Side-chain swaps in a minibinder against a DUF424 protein

The starting design is a 92-residue minibinder that sits against its target with a strand, a helix and a long terminal loop. The target is a DUF424 domain-containing protein from an unclassified Candidatus Micrarchaeota organism. Every structure and outcome here is a prediction, with no measured affinity behind it.

Target sequence: MYAKLHEKDYKGFKRRVVAVCDAKLLGKIFESNGHVLDLKAYRSFYEGERVTVTRLGEMLEGIENVNLIGEKSIEAASKHIKVSLEKARIIGGVPHLQYYKL

Starting binder: GETVYLIGRASDDDPSLEPGETRYVAYVIEDGKAKAFIITVNDDNEFIIDPADDSDDEDVTYNEDDDFSADKVADLFEFLQGFNFPTVRLKQ

A model of the two together, with the target as the first chain:
């Protein structure tokens, strides 16, 4: 799977989100029920470092904001933060989960 | 960018809600088009965001004045503004 840390300064605060995606899904477009998950256009948002479950856990340290695509990515993140596949929205057979804790 | 346009609160008697969860429908302007999102938040400020469809705004109470709190949803969208990252979009 691939993971990428996104960090921005906004009004004096660091804002961090980790994007995680199953490697086999990158570069593809999924569609159902009028919704589109476009991993061709957004490839670079997810394609950072190739990671194992252990390395993902290191990247998620102190992170509670995630954008997750794919069963492997969601299951791997669930070992480190409070997310689960049952909370994901399915688009074109692909689970997508956005979880934020403020 | 995204601008929150209107926030409504969904009915509390939805059987899919867990104890302590509140559900909102948020209308957001994106590239001159209104998009709707379902926001579920709990007392620990944990948020799940889903795209809305036409059936998701049934039994929704809208308050553009300050008689019910939509501050958590406004805070969420302010947090997200700085990233400009992909969300699930309605097909155009």

The binder's fourth strand pairs with the target's last strand through backbone hydrogen bonds at target Tyr100 and Leu102. Its helix rests on a sheet surface that includes target Arg15 and Val17. The loop that follows passes target Phe45 and pairs with the backbone at target Gly34 and Val36. Each candidate carries one or more binder swaps and is compared with the running best, initially the starting design.

1. F79L changes a helix residue that packs against target Arg15, Val17, Asn65 and Leu102. The candidate underperforms in silico by a wide margin. No reliable pose emerges, so there are no new contacts to read. Leucine is hydrophobic too, which suggests that the site needs the size or flat face of the ring.

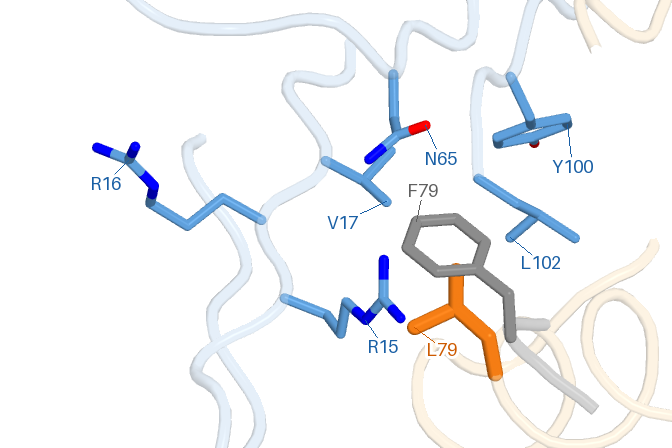
F79L near target Arg15, Val17, Asn65 and Leu102, with the old side chain gray, the new one orange and target residues blue. These views use one predicted model apiece and draw its polar contacts as dashes; a bond that most other predictions lack is treated as absent in the text.

2. F79K puts a flexible, positive side chain in place of the same ring. In silico it falls far below the running best, and its placement is uncertain. Lysine probably fills the site poorly while bringing a like charge close to target Arg15.

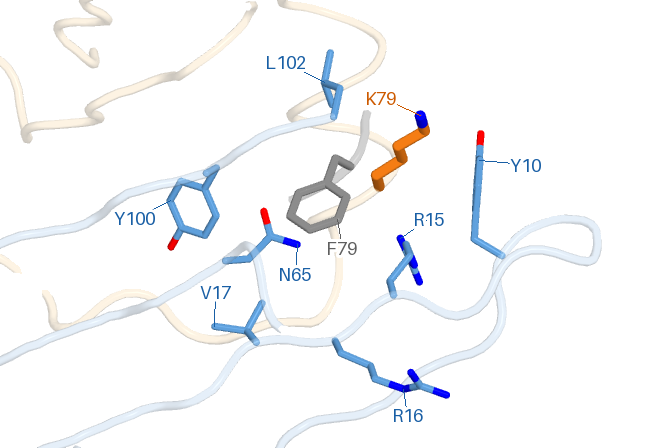
F79K with target Tyr10, Arg15, Val17 and Leu102.

3. F47K, D50E and F79E come together. On the binder's strand, Phe47 pairs with target Tyr100 and packs on it and Leu102, while Asp50 grazes target Arg89; Phe79 sits as before. This candidate badly underperforms in silico. The model finds no convincing pose. Charging two hydrophobic interface positions is a plausible cause, though the swaps cannot be separated.

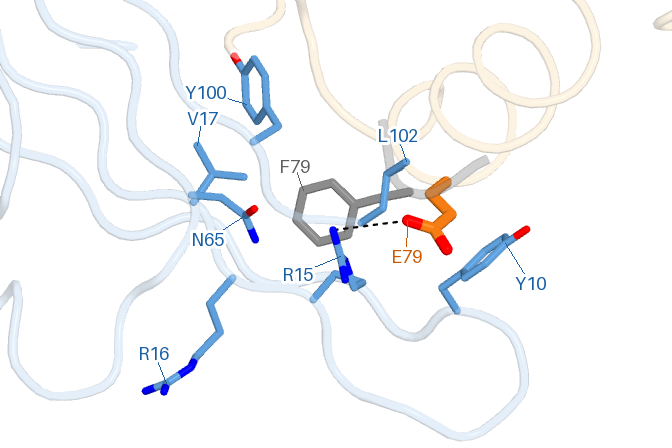
F79E with target Arg15, Val17, Tyr100 and Leu102.

4. F79A trims the ring lying against target Arg15 and Val17 to a methyl group. The result is a large drop in silico, again without a dependable pose. Alanine adds no charge and suits a helix, so lost packing is the likely explanation.

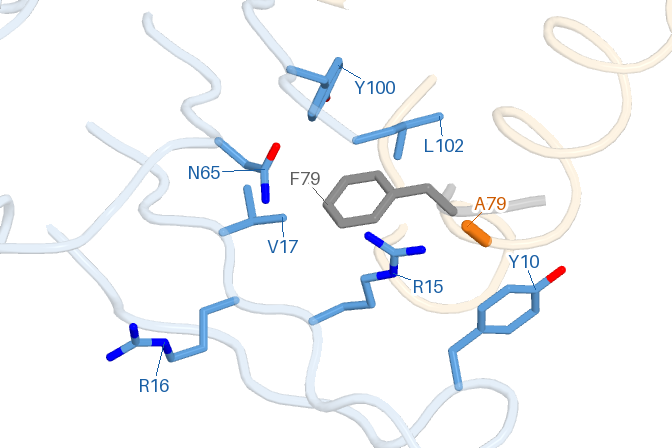
F79A with target Arg15, Val17, Asn65 and Leu102.

5. F85V alters a loop residue that packs on target Phe45 and Tyr100. It outperforms the starting design in silico and becomes the running best. Val85 keeps only the Phe45 contact. Elsewhere, binder Phe83 gains target Glu7 and binder Val88 leaves target His35. A smaller side chain may let the loop settle more easily, but the contacts alone do not explain the gain.

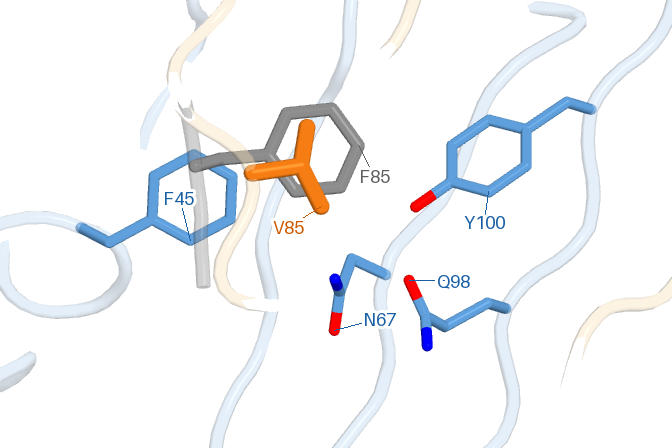
F85V with target Phe45, Asn67, Gln98 and Tyr100.

6. D50Q, D53L and G82A are combined. Binder Asp50 packs on target Arg89, loop residue Asp53 forms a salt bridge with that arginine, and helix residue Gly82 makes a backbone hydrogen bond to target Lys8. The trio outperforms the running best in silico and is carried forward. Gln50 stays on Arg89 and hydrogen-bonds to the backbone of target Lys87, while Leu53 trades the salt bridge for packing. Ala82 keeps its bond and adds packing on target Tyr10, to which binder Phe79 now hydrogen-bonds through its backbone. Binder Glu18 loses a salt bridge to target Lys87. Closer packing and alanine's preference for helices may both help, but no single swap can take the credit.

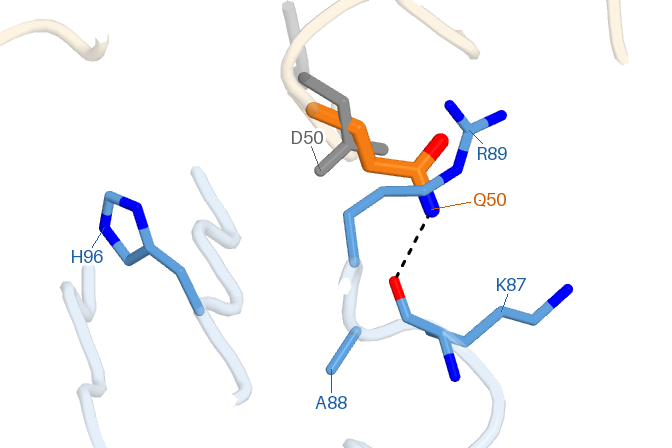
D50Q with target Lys87, Arg89 and His96.

7. F47L, D75L and F79M replace the binder's two rings on target Tyr100 and Leu102, plus a helix aspartate that skims target Tyr10 and Leu102. In silico, the candidate underperforms severely. Leu47 retains its backbone pairing but no longer packs on Tyr100, and Leu75 makes only glancing contact. Met79 touches just target Tyr10 and Tyr100, giving up Arg15, Val17, Asn65 and Leu102. That fits a need for the ring at 79, although the other swaps may contribute.

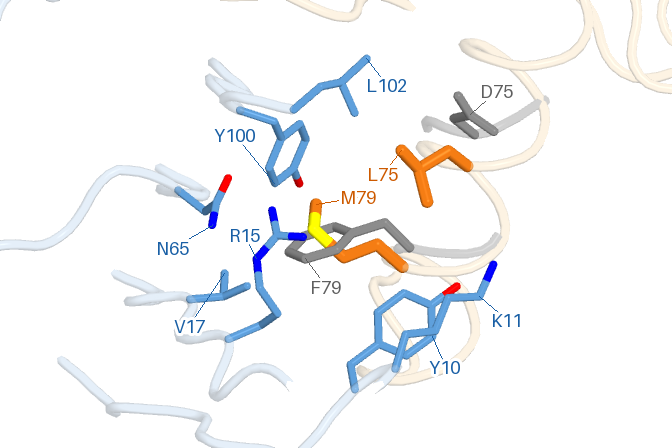
F79M and D75L with target Tyr10, Lys11, Arg15, Val17 and Tyr100.

8. S16H, D44Q and F83N are next. Binder loop residues Ser16 and Asp44 brush target Lys87 and Lys101 respectively, and Phe83 in the helix covers target His6, Glu7, Lys8, Arg15 and Val17. The set performs far worse in silico. His16 has no lasting contact, Gln44 stays marginal, and Asn83 holds only Val17. The backbone bonds from binder Phe79 and Ala82 also disappear, though binder Asp75 gains polar contacts. Losing the broad ring at 83 is the likeliest cause, but it is not tested alone.

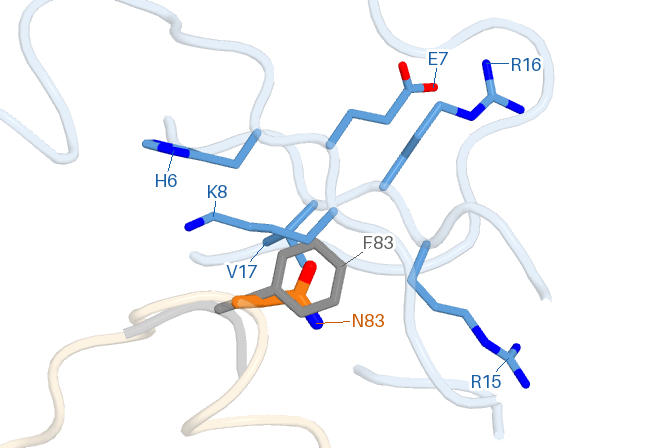
F83N with target His6, Glu7, Lys8, Arg15 and Val17.

9. V60L changes a strand residue with no regular target contact, and E78K reverses the charge of a helix residue that forms a salt bridge with target Lys11. The pair underperforms in silico. Leu60 stays out of the interface, Lys78 merely grazes target Tyr10, and binder Lys91 stops packing on target Val36. This candidate alone cannot show which change matters.

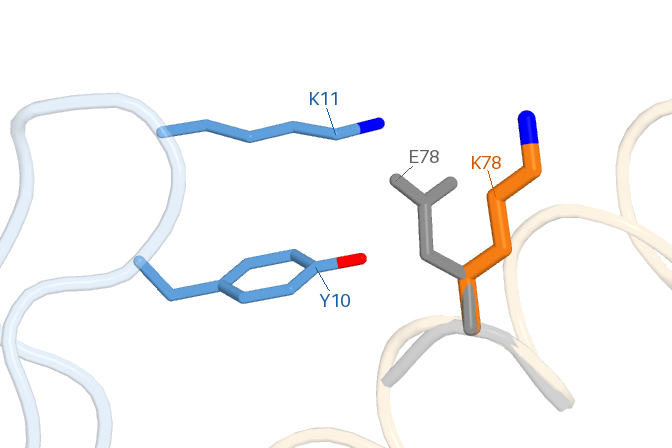
E78K with target Tyr10 and Lys11.

10. I48L and V88P affect a strand residue on target Leu97 and Tyr99 and a loop residue on target His35, Leu37 and Ile91. Together they outperform the running best in silico, and both are kept. Leu48 packs on target Lys87 and Tyr99, and Pro88 on target Ile91 and His96. Binder Glu46 lets go of target Tyr99, and binder Leu76 of target Leu102. Proline may hold the loop in a suitable shape, or leucine may fit the strand's surroundings better.

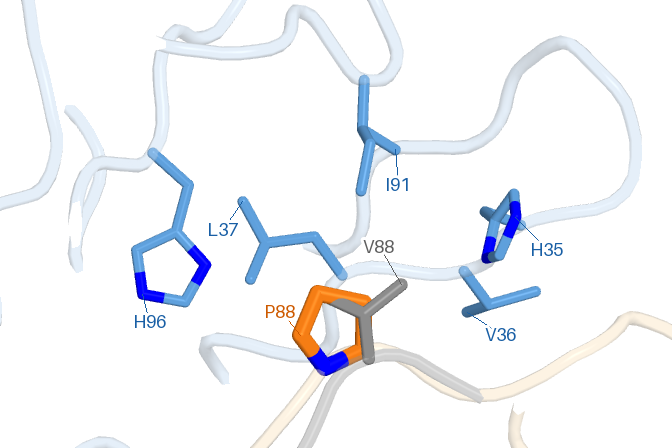
V88P with target His35, Leu37, Ile91 and His96.

11. P51A and N84G both shrink side chains. Binder Pro51 packs on target His35, Arg89 and Ile91, with a backbone hydrogen bond to Arg89, while Asn84 lightly touches target Phe45. The candidate trails far behind in silico. Ala51 loses the bond and hardly reaches Arg89 and Ile91, and Gly84 remains peripheral. Proline's snug fit is probably missed, though glycine could also loosen the loop.

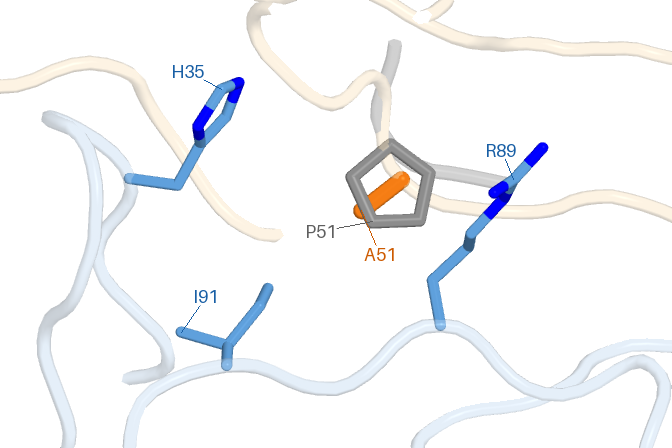
P51A with target His35, Arg89 and Ile91.

12. E30D shortens an acidic residue on the binder's second strand that makes no sustained target contact. It performs on a par with the running best in silico and is not adopted. Asp30 is also clear of the target, and binder Phe83 picks up target Arg16. A conservative change away from the interface would be expected to matter little.

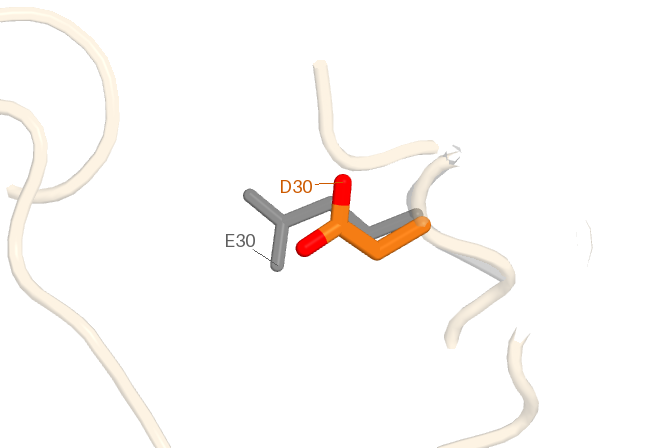
E30D, with no target residue near enough to be drawn.

13. A52L and F79N are paired. Binder loop residue Ala52 makes a backbone hydrogen bond to target His35, and Phe79 now spans target Tyr10, Arg15, Val17, Asn65, Tyr100 and Leu102. In silico, the pair underperforms heavily. Leu52 keeps its bond, but Asn79 packs only on Tyr10 and Arg15, and the backbone bonds to target Tyr10 and Lys8 are lost. A small polar side chain probably cannot cover the ring's site, in keeping with the earlier swaps there.

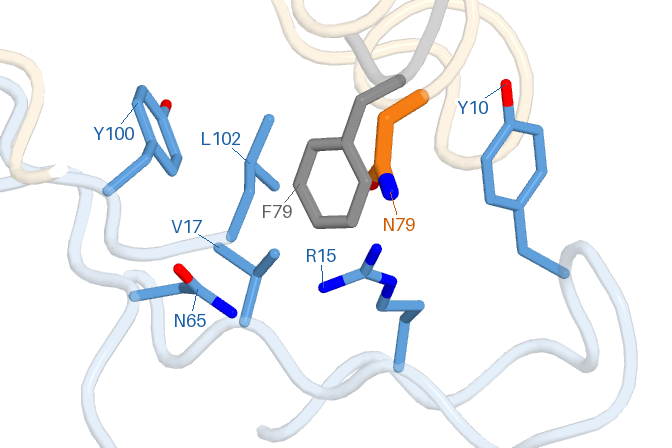
F79N with target Tyr10, Arg15, Val17, Tyr100 and Leu102.

14. E78K, on its own, replaces the glutamate paired with target Lys11. The candidate is roughly level in silico, so the running best stands. Lys78 has no salt bridge and only skims target Tyr10. The bridge therefore seems dispensable, perhaps because water competes for exposed charges. This casts suspicion on V60L in candidate 9, although the running best has changed since then.

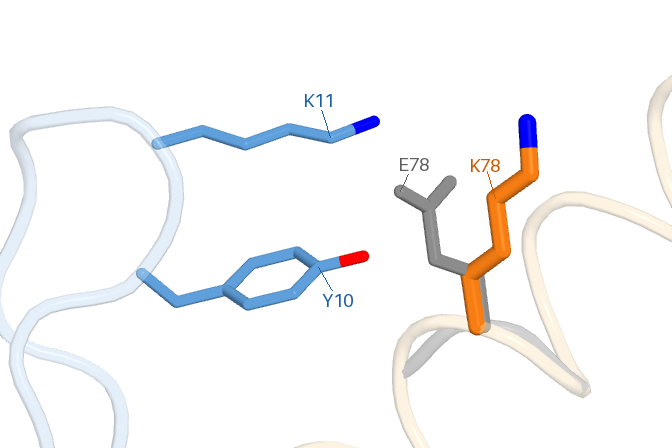
E78K beside target Tyr10 and Lys11.

15. E78W and R89W introduce tryptophans. Binder Glu78 bridges to target Lys11, and the binder's own Arg89, in the terminal loop, packs on target Val36 and pairs with its backbone. This combination underperforms in silico. Trp78 hardly touches target Tyr10, while Trp89 keeps the old contacts and adds target Asp38 and Tyr42. However, binder Phe47, Leu48 and Pro51 lose packing on target Tyr100, Tyr99 and His35 respectively, even as Glu46 and Leu48 gain other contacts. The added bulk may shift the binder's strand.

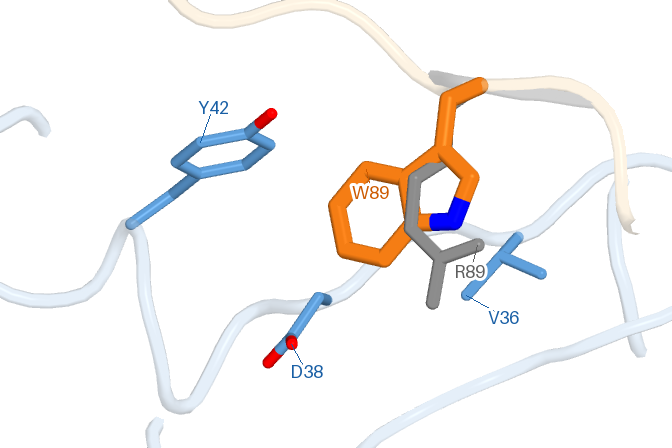
R89W with target Val36, Asp38 and Tyr42.

16. L48Q and A52G change the binder leucine on target Lys87 and Tyr99 and the alanine bonded to target His35. In silico, the candidate falls short of the running best. Gln48 stays on Tyr99 and hydrogen-bonds to the Lys87 backbone, and Gly52 keeps its bond, but binder Phe47 stops packing on target Tyr100. The new bond may not make up for reduced hydrophobic packing or a more flexible loop.

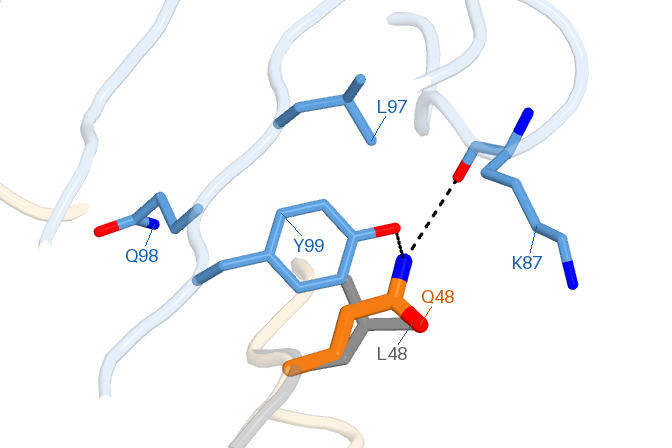
L48Q with target Lys87, Leu97 and Tyr99.

17. D75A removes a charge from a helix position at the fringe of target Tyr10 and Leu102. It neither outperforms nor underperforms in silico to any clear degree, and is not kept. Ala75 brushes the same residues, so the aspartate appears to contribute little.

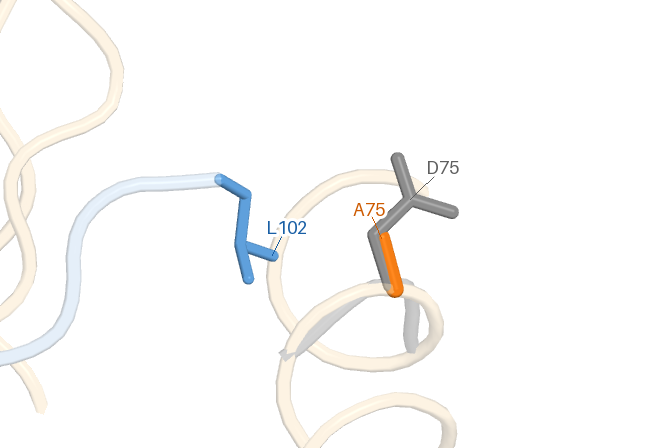
D75A with target Leu102.

18. I39V, E78K and T87L involve a strand residue away from the target, the glutamate paired with target Lys11, and a loop residue that skirts target Tyr42 and Gln98. The three together underperform in silico. Val39 makes no steady contact, Lys78 grazes target Tyr10, and Leu87 grazes Gln98. Binder Ile49 and Phe79 lose packing on target Gln98 and Tyr100 respectively. Since E78K alone is about neutral, I39V, T87L or the combination is probably responsible.

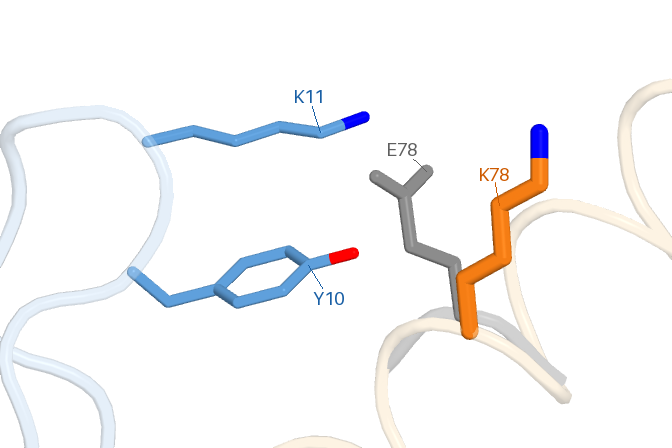
E78K shown against target Tyr10 and Lys11.

The overall best is candidate 10, which carries I48L, D50Q, D53L, G82A, F85V and V88P. It far outperforms the starting design in silico, and its interface is predicted with confidence.

Final binder: GETVYLIGRASDDDPSLEPGETRYVAYVIEDGKAKAFIITVNDDNEFLIQPALDSDDEDVTYNEDDDFSADKVADLFEFLQAFNVPTPRLKQ

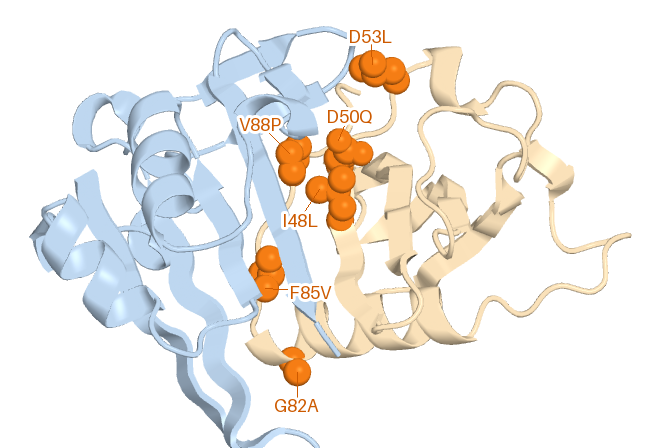
The whole final complex, with the target pale blue, the binder pale orange and side chains that differ from the start as orange spheres.

For this target, the predictions favor a binder that pairs a strand with target Gln98, Tyr100 and Leu102, pairs a loop with target Gly34 and Val36, and lays aromatic rings on the sheet around target Arg15 and Val17. The firmest preference is phenylalanine at binder position 79, where every replacement tried, alone or in combination, fares far worse. Binder Phe83, Phe47 and Pro51 also look worth keeping, though their evidence comes only from combined swaps.

Around these anchors, the predictions favor compact nonpolar residues in the binder: valine at 85 and, as parts of combined changes, leucine at 48 and 53, alanine at 82 and proline at 88. Glutamine at 50 supplies a hydrogen bond to the target backbone. The binder's charges at 75 and 78 appear optional. The main thing to avoid is a smaller, more flexible or charged residue in place of an anchoring ring. Candidates that add tryptophans at the rim or glycines in the loops, or that alter strand residues 39 and 60, also fare worse in the predictions, though none of those swaps is tested alone.